# Designing a minibinder against ParE

An arginine near the start of a helix, with small, greasy residues nearby, marks this site on the plasmid stabilization system protein ParE from Brevundimonas viscosa. The binder is a 72-residue minibinder with three helices. All structures and binding effects here come from computation, not from measurement.

Target sequence: MTNPLPVRVLPAARVDQARLAAYLAGRSPEAAARAIDVLREAFRRLSRHPALGRPVGNARHELSVRFGGGGYVIQYRVDPDAVIVVRVFHSRERRPRF

Starting binder: MDELTDEEAVEELEELFTSLAERLRKKKGGKKALGKAIDELKKAFTELDPAQAKIFTTAFNRFRKKYAKKQA

The predicted pose of the binder on its target:
């Protein structure tokens, strides 16, 4: 068993999480809580399996996770001592291609 | 690069709380619903590291001060 890497979530990704959760909270606070839990579990998966996401260039990866009728995309990089979560998008958001 | 300073993150979160409040203001029982939504968001972030938990609470406190003034 390989040692898990700690996951560090950058401030921009934290604001992304809050933005996505606030959108849901206006309709269902319970759905907002579940979305945060889904993302937290995805971060645990990346801790154990840093290469799980698809490479998207410039040393970044993307992991898609399902939630409700859509989902989220976690954009991250793998540093020698940590997985760095850079951004979190809704699956329907446009994002730069590298 | 989408880097944010702590102060920029506080400002973004404060605006998110304001937007949530405005969406819920138009609903019957909106004040109670806003309180519940904020409580659920707080619970969902209880595992934040201390620095990022401080960003959340700073933003929430600023929002509360401004929103209470606007309702008066």

That arginine is the target's Arg14, and the binder's Leu48 and Gln52 start out against it. The binder's first helix follows the target from Val15 to Gly26, its second reaches the target's Ile36 and Arg40, and its Asp2 pairs with the target's Arg87. Every change is made in the binder, on the best design so far.

Candidate 1. The change is Ala9→Leu + Leu41→Met + Glu47→Arg, and the predicted verdict is destabilizing for binding. No reliable pose emerges. Binder positions 9 and 41 only graze the target beforehand, whereas Glu47 forms a salt bridge with the target's Arg40. Reversing that charge could turn attraction into repulsion, though it is not tested alone.

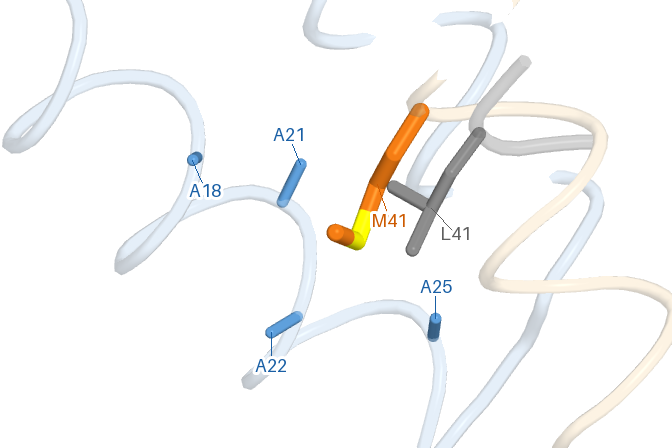
Leu41→Met near the target's Ala18, Ala21, Ala22 and Ala25, with the old side chain gray, the new one orange and target residues blue. Here and below, any dashes link polar atoms that lie close in one sampled model; the text follows the consensus of the predictions, so the two can differ.

Candidate 2. With Asp2→Trp + Glu3→Val, the modelled complex seems more loosely bound. In the binder's opening loop, Glu3 merely brushes the target's Leu10, but Asp2 makes a salt bridge to the target's Arg87. Tryptophan cannot replace that charge, which may be why the binder's position becomes uncertain.

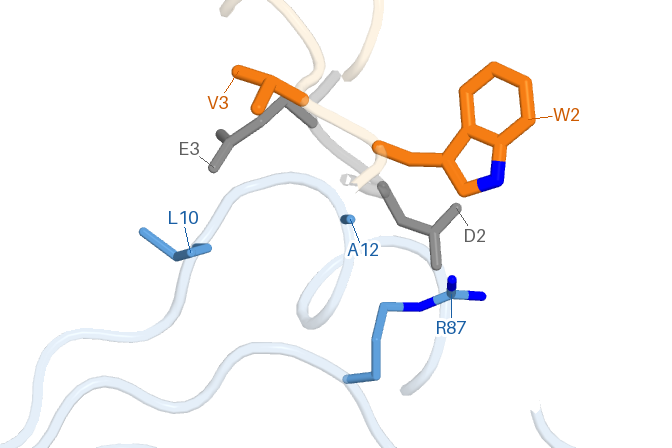
Asp2→Trp + Glu3→Val near the target's Leu10, Ala12 and Arg87.

Candidate 3. By the model's reckoning, Glu3→Ile + Leu16→Trp + Leu20→Phe gives a weaker binder than the best design so far. In the first helix, Leu16 lies on the target's Ala18 and Arg19, and Leu20 skims its Ala22, Ala25 and Gly26. Two bulky rings may crowd this face, but there is no trustworthy pose to confirm it.

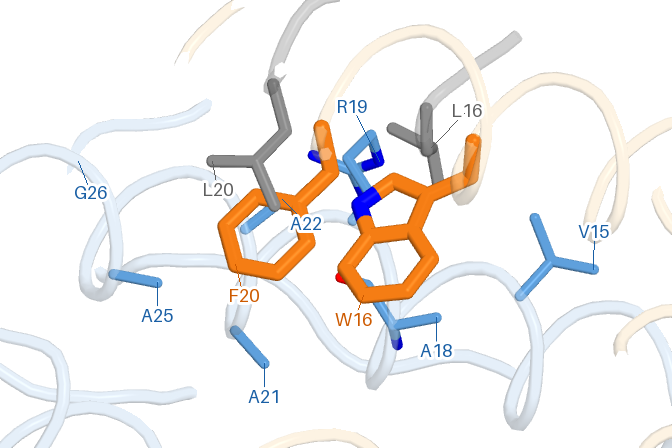
Leu16→Trp + Leu20→Phe along the target's helix from Val15 to Gly26.

Candidate 4. Following Leu16→Ser + Ala37→Leu + Tyr67→Gln, predicted affinity increases greatly. In the second helix, Ala37 hardly reaches the target's Ala25, while leucine settles on its Ala32 and Ala33. Small alanines leave room for a longer hydrophobic partner, so this is a plausible source of the gain, though not an isolated one. Ser16 keeps the target's Ala18 but lets go of Arg19, and position 67 has no lasting contact either way. All three changes carry forward.

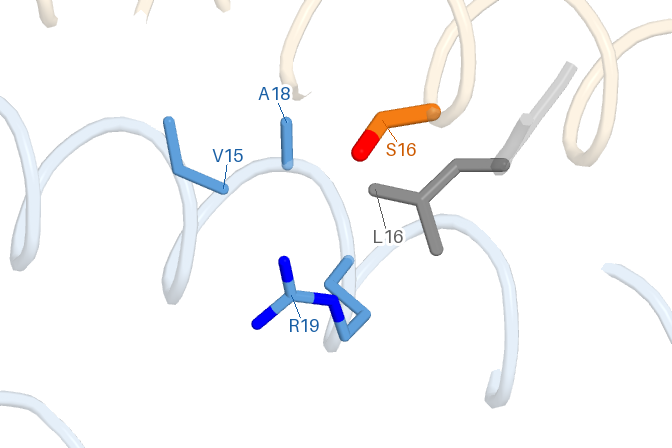
Leu16→Ser beside the target's Val15, Ala18 and Arg19.

Candidate 5. Leu37→Ile + Glu40→His + Leu48→Phe is computed to stabilize binding. Ile37 trades the target's Ala33 for Pro29 while keeping Ala32. His40 gives up a salt bridge to the target's Arg40, but hydrogen-bonds to its Asp37, where glutamate brought a like charge. In the loop after the second helix, Leu48 by now rests on the target's Val7 and Phe43, and the broader phenylalanine also covers Val9 and Arg40. Any of these could contribute, and all are kept.

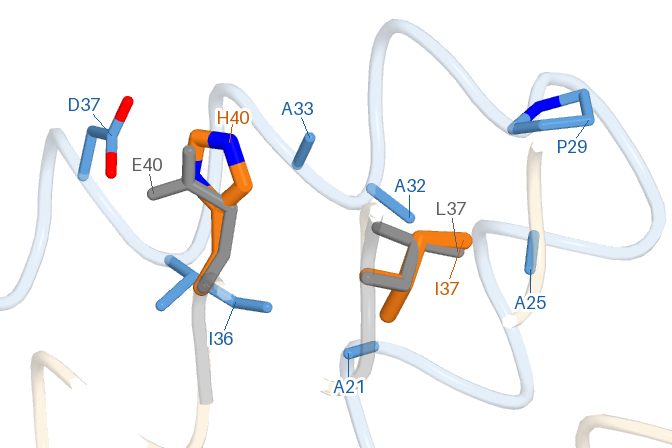
Leu37→Ile + Glu40→His near the target's Pro29, Ala32, Ala33, Ile36 and Asp37.

Candidate 6. With Ser16→Tyr, the complex seems more tightly bound in the prediction. Serine makes only glancing contact here, while tyrosine lies across the target's Val15, Ala18 and Arg19. Its flat ring probably covers the nonpolar surface, including the arginine's stem, that serine leaves open. The gain belongs to this single change, which is kept.

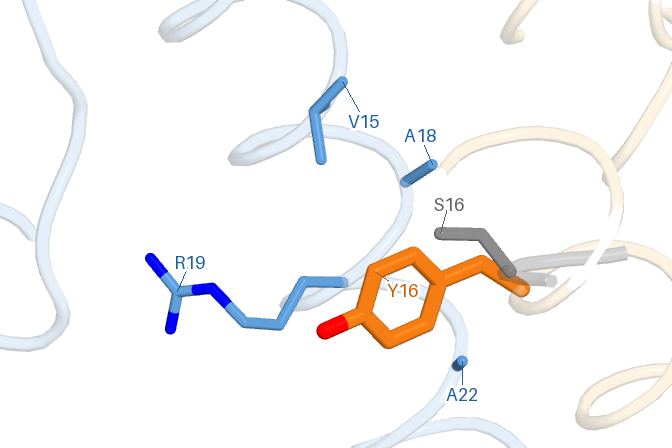
Ser16→Tyr beside the target's Val15, Ala18, Arg19 and Ala22.

Candidate 7. The model rates Glu12→Asn + Phe48→His + Gln52→Val a far weaker binder than the best design so far, and cannot place it with confidence. Beforehand, Glu12 touches the target's Val15, Gln52 its Arg14, and Phe48 its Val7, Val9, Arg40, Phe43 and Arg44. A smaller, polar histidine probably suits that largely greasy patch poorly, although the other changes may share the blame.

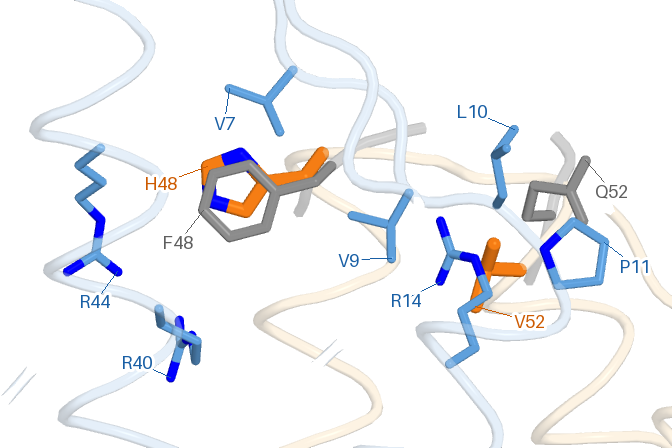
Phe48→His + Gln52→Val, laid onto the earlier design's pose, near the target's Val7, Val9, Arg14, Arg40 and Arg44.

Candidate 8. After His40→Glu, computed affinity decreases. Both side chains rest on the target's Ala33 and Ile36. Glutamate regains the salt bridge with the target's Arg40, but replaces the hydrogen bond to its Asp37 with a close approach of negative charges. This lone reversal suggests that suiting the aspartate matters more here than pairing with the arginine.

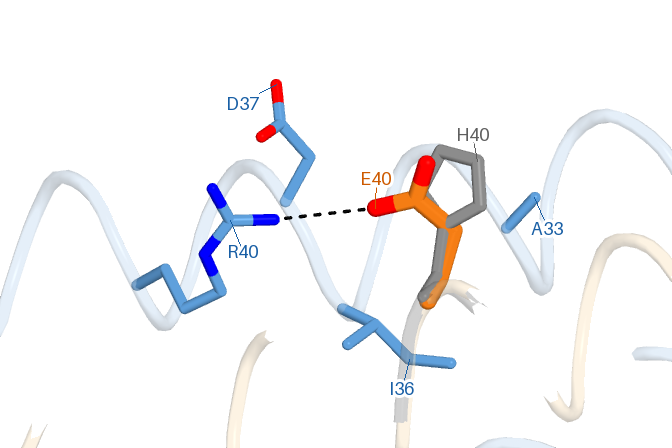
His40→Glu among the target's Ala33, Ile36, Asp37 and Arg40.

Candidate 9. For Asp6→Glu + Leu41→Phe + Phe48→Leu, the predicted verdict is strongly destabilizing. Position 6 loses a faint contact with the target's Pro11, and Phe41 adds the target's Ala21 to the Gln17, Ala18 and Ile36 that leucine already meets. Leu48, however, just grazes the target's Val7, giving up the ring's broad packing and the backbone hydrogen bond to the target's Arg14. That retreat is the likeliest cause.

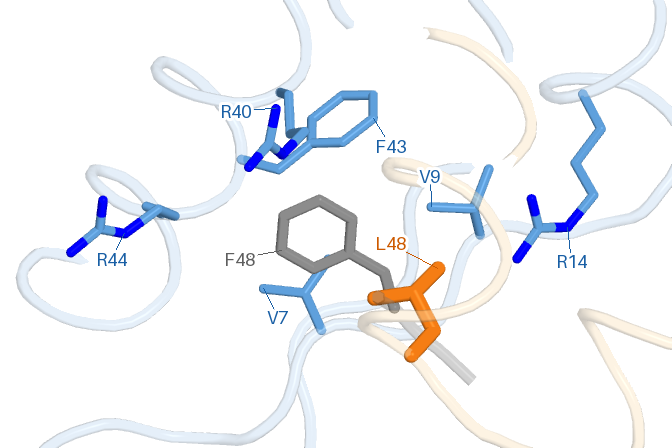
Phe48→Leu among the target's Val7, Val9, Arg14, Arg40, Phe43 and Arg44.

Candidate 10. With Ala33→Lys, the modelled complex seems much more loosely bound. This second-helix alanine sits against the target's Pro29, whereas lysine only brushes Gly26. The binder shifts, and its Leu4 and Tyr16 both leave the target's Val15. A long, charged side chain apparently cannot fit where the methyl group does.

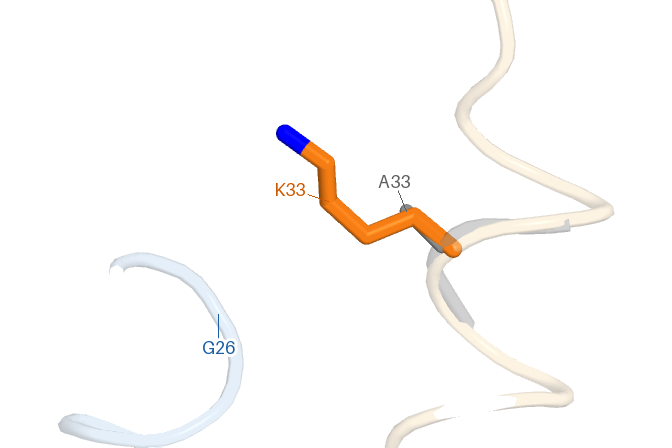
Ala33→Lys near the target's Gly26, with the old binder laid onto the new pose.

Candidate 11. By the model's reckoning, Tyr16→Ser + Arg23→Lys + Ile37→Leu binds far more weakly than the best design so far. Lys23 preserves arginine's hydrogen bond to the backbone of the target's Ala22, and Leu37 keeps the target's Pro29 and Ala32 while adding Ala33. Ser16 gives up the target's Val15 and Arg19. That loss agrees with candidate 6, though it may not account for the whole drop.

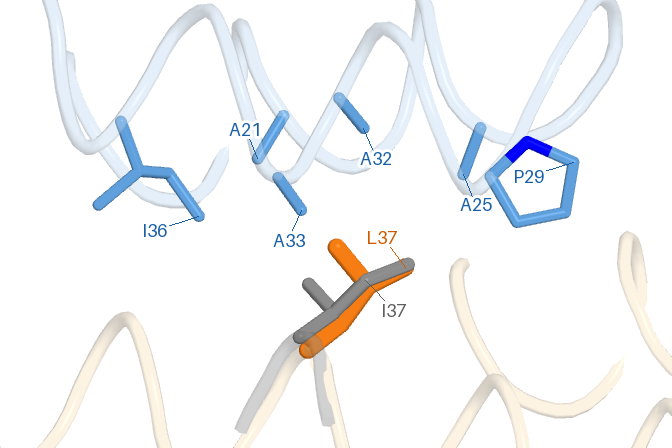
Ile37→Leu near the target's Pro29, Ala32, Ala33 and Ile36.

Candidate 12. Following Tyr16→Phe + Leu41→Ile + Asp49→Asn, predicted affinity falls sharply, and no dependable pose remains. Position 16 loses only its hydroxyl, branching changes the shape that position 41 presents to the target's Gln17, Ala18 and Ile36, and loop residue 49 loses the charge behind its salt bridge to the target's Arg8. These conservative changes cannot be judged separately.

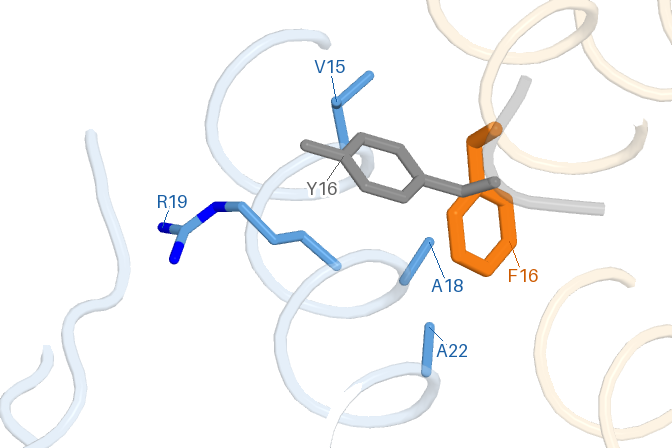
Tyr16→Phe beside the target's Val15, Ala18, Arg19 and Ala22.

Candidate 13. Leu13→Pro + Arg23→Lys + Phe48→Ile is predicted to destabilize binding severely. Proline replaces a contact with the target's Val15 and is liable to kink the first helix. Isoleucine removes the ring beside the target's Phe43, and lysine shortens a side chain that reaches its Ala22 and Gly26. The first two effects seem the likelier causes, but the pose is too uncertain to tell.

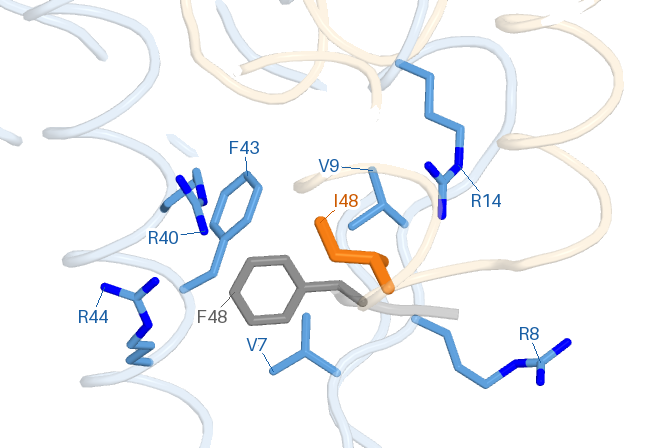
Phe48→Ile, laid onto the earlier design's pose, near the target's Val7, Val9, Arg14, Arg40 and Phe43.

Candidate 14. With Lys27→Pro + Gln52→Leu, the computed complex seems far looser. In the loop after the first helix, Lys27 hydrogen-bonds to the backbone of the target's Gly26 and leans on Pro29, while proline holds neither. In the third helix, Leu52 keeps the target's Arg14 and adds Gln17. The binder moves, pulling its Leu4, Glu12 and Leu13 off the target's Val15, perhaps because the loop has lost its hold.

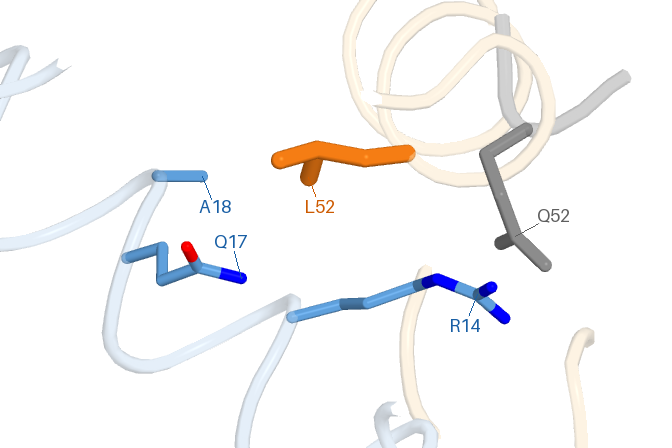
Gln52→Leu near the target's Arg14, Gln17 and Ala18, with the old binder laid onto the new pose.

Candidate 15. The model makes Ala9→His + Lys27→Ile a much weaker binder than the best design so far. His9 meets the target's Pro11 as alanine does. Ile27 still touches the target's Gly26 and Pro29 but loses the hydrogen bond, and the binder's Asp2 parts from the target's Arg60, Val86 and Arg87. Both polar losses may matter, and histidine's bulk could be disturbing the binder's N-terminal end.

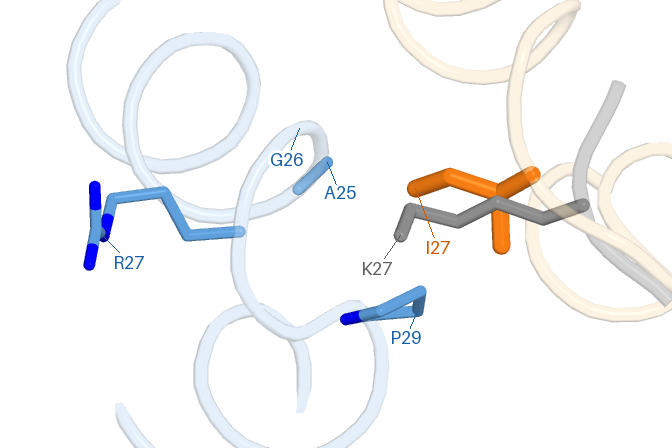
Lys27→Ile beside the target's Ala25, Gly26, Arg27 and Pro29.

Candidate 16. After Leu20→Glu + Arg23→Ala + Ile37→Val, predicted affinity decreases steeply, with no credible pose. Glutamate puts a charge where leucine meets the target's Ala22, alanine cannot make arginine's hydrogen bond to that residue's backbone, and valine has less reach toward the target's Pro29 and Ala32. Each could loosen this end of the interface.

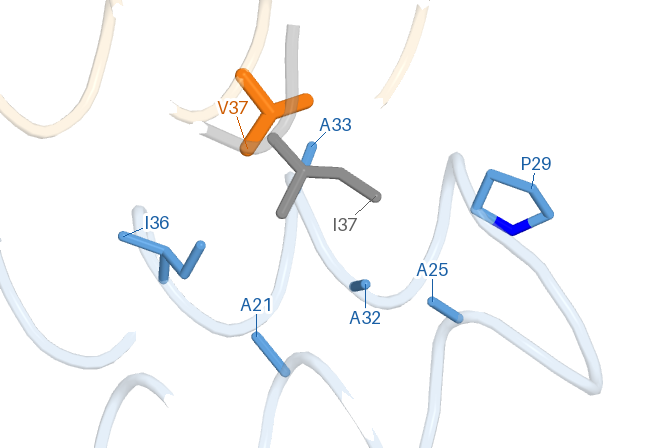
Ile37→Val, laid onto the earlier design's pose, near the target's Ala25, Pro29, Ala32 and Ile36.

Candidate 17. For Met1→Ser + Ser19→Glu, the predicted verdict is stabilizing, and both changes are kept. Like methionine, Ser1 only brushes the target's Arg87, now along with Ala12. In the first helix, Glu19 rests on the target's Ala22, which serine scarcely reaches. Its longer side chain may help, but such small differences do not clearly explain the gain.

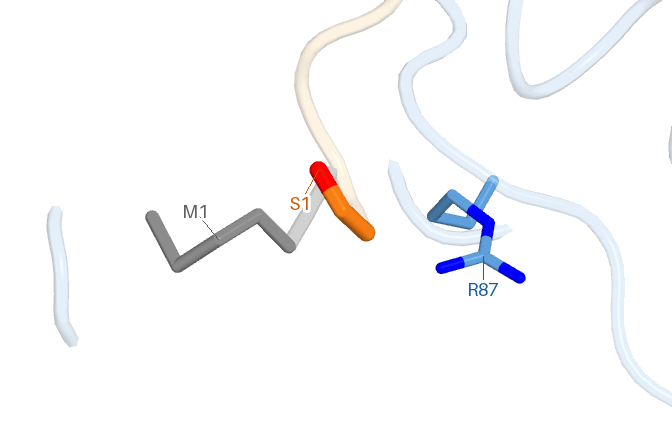
Met1→Ser near the target's Arg87.

Candidate 17 is the best design overall, with a confidently modelled interface and far stronger predicted binding than the start. Its net changes are Met1→Ser + Leu16→Tyr + Ser19→Glu + Ala37→Ile + Glu40→His + Leu48→Phe + Tyr67→Gln.

Final binder: SDELTDEEAVEELEEYFTELAERLRKKKGGKKALGKIIDHLKKAFTEFDPAQAKIFTTAFNRFRKKQAKKQA

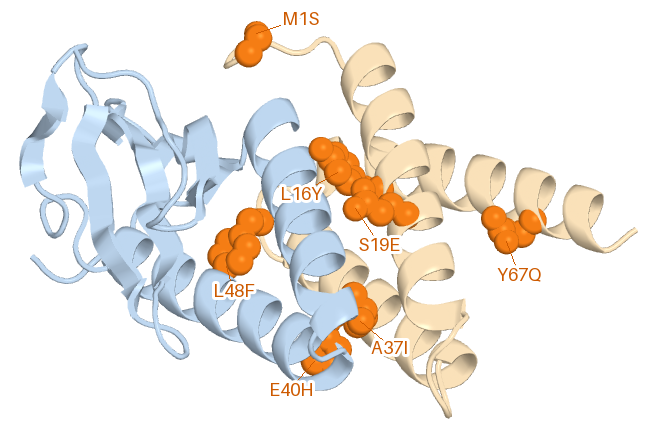
The whole final complex, with the target pale blue, the binder pale orange and side chains that differ from the start as orange spheres.

The clearest preferences in these predictions come from single changes. They favor tyrosine over serine at binder position 16, across the target's Val15, Ala18 and Arg19. They favor histidine over glutamate at position 40, beside the target's Asp37, and a small alanine over lysine at position 33, against the target's Pro29.

Combined changes suggest the rest. The predictions favor phenylalanine at binder position 48, covering the target's Val7, Val9 and Phe43 while its backbone bonds to Arg14. They also favor a sizeable aliphatic side chain at position 37, near the target's Pro29 and Ala32, and leucines at positions 13, 20 and 41. Around this core, the favored design keeps acids at positions 2, 47 and 49 to meet the target's arginines, and lysine at position 27 to bond to the backbone of the target's Gly26. The changes to avoid, on these predictions, are shrinking position 48, putting proline at 13 or 27, and removing or reversing those paired charges.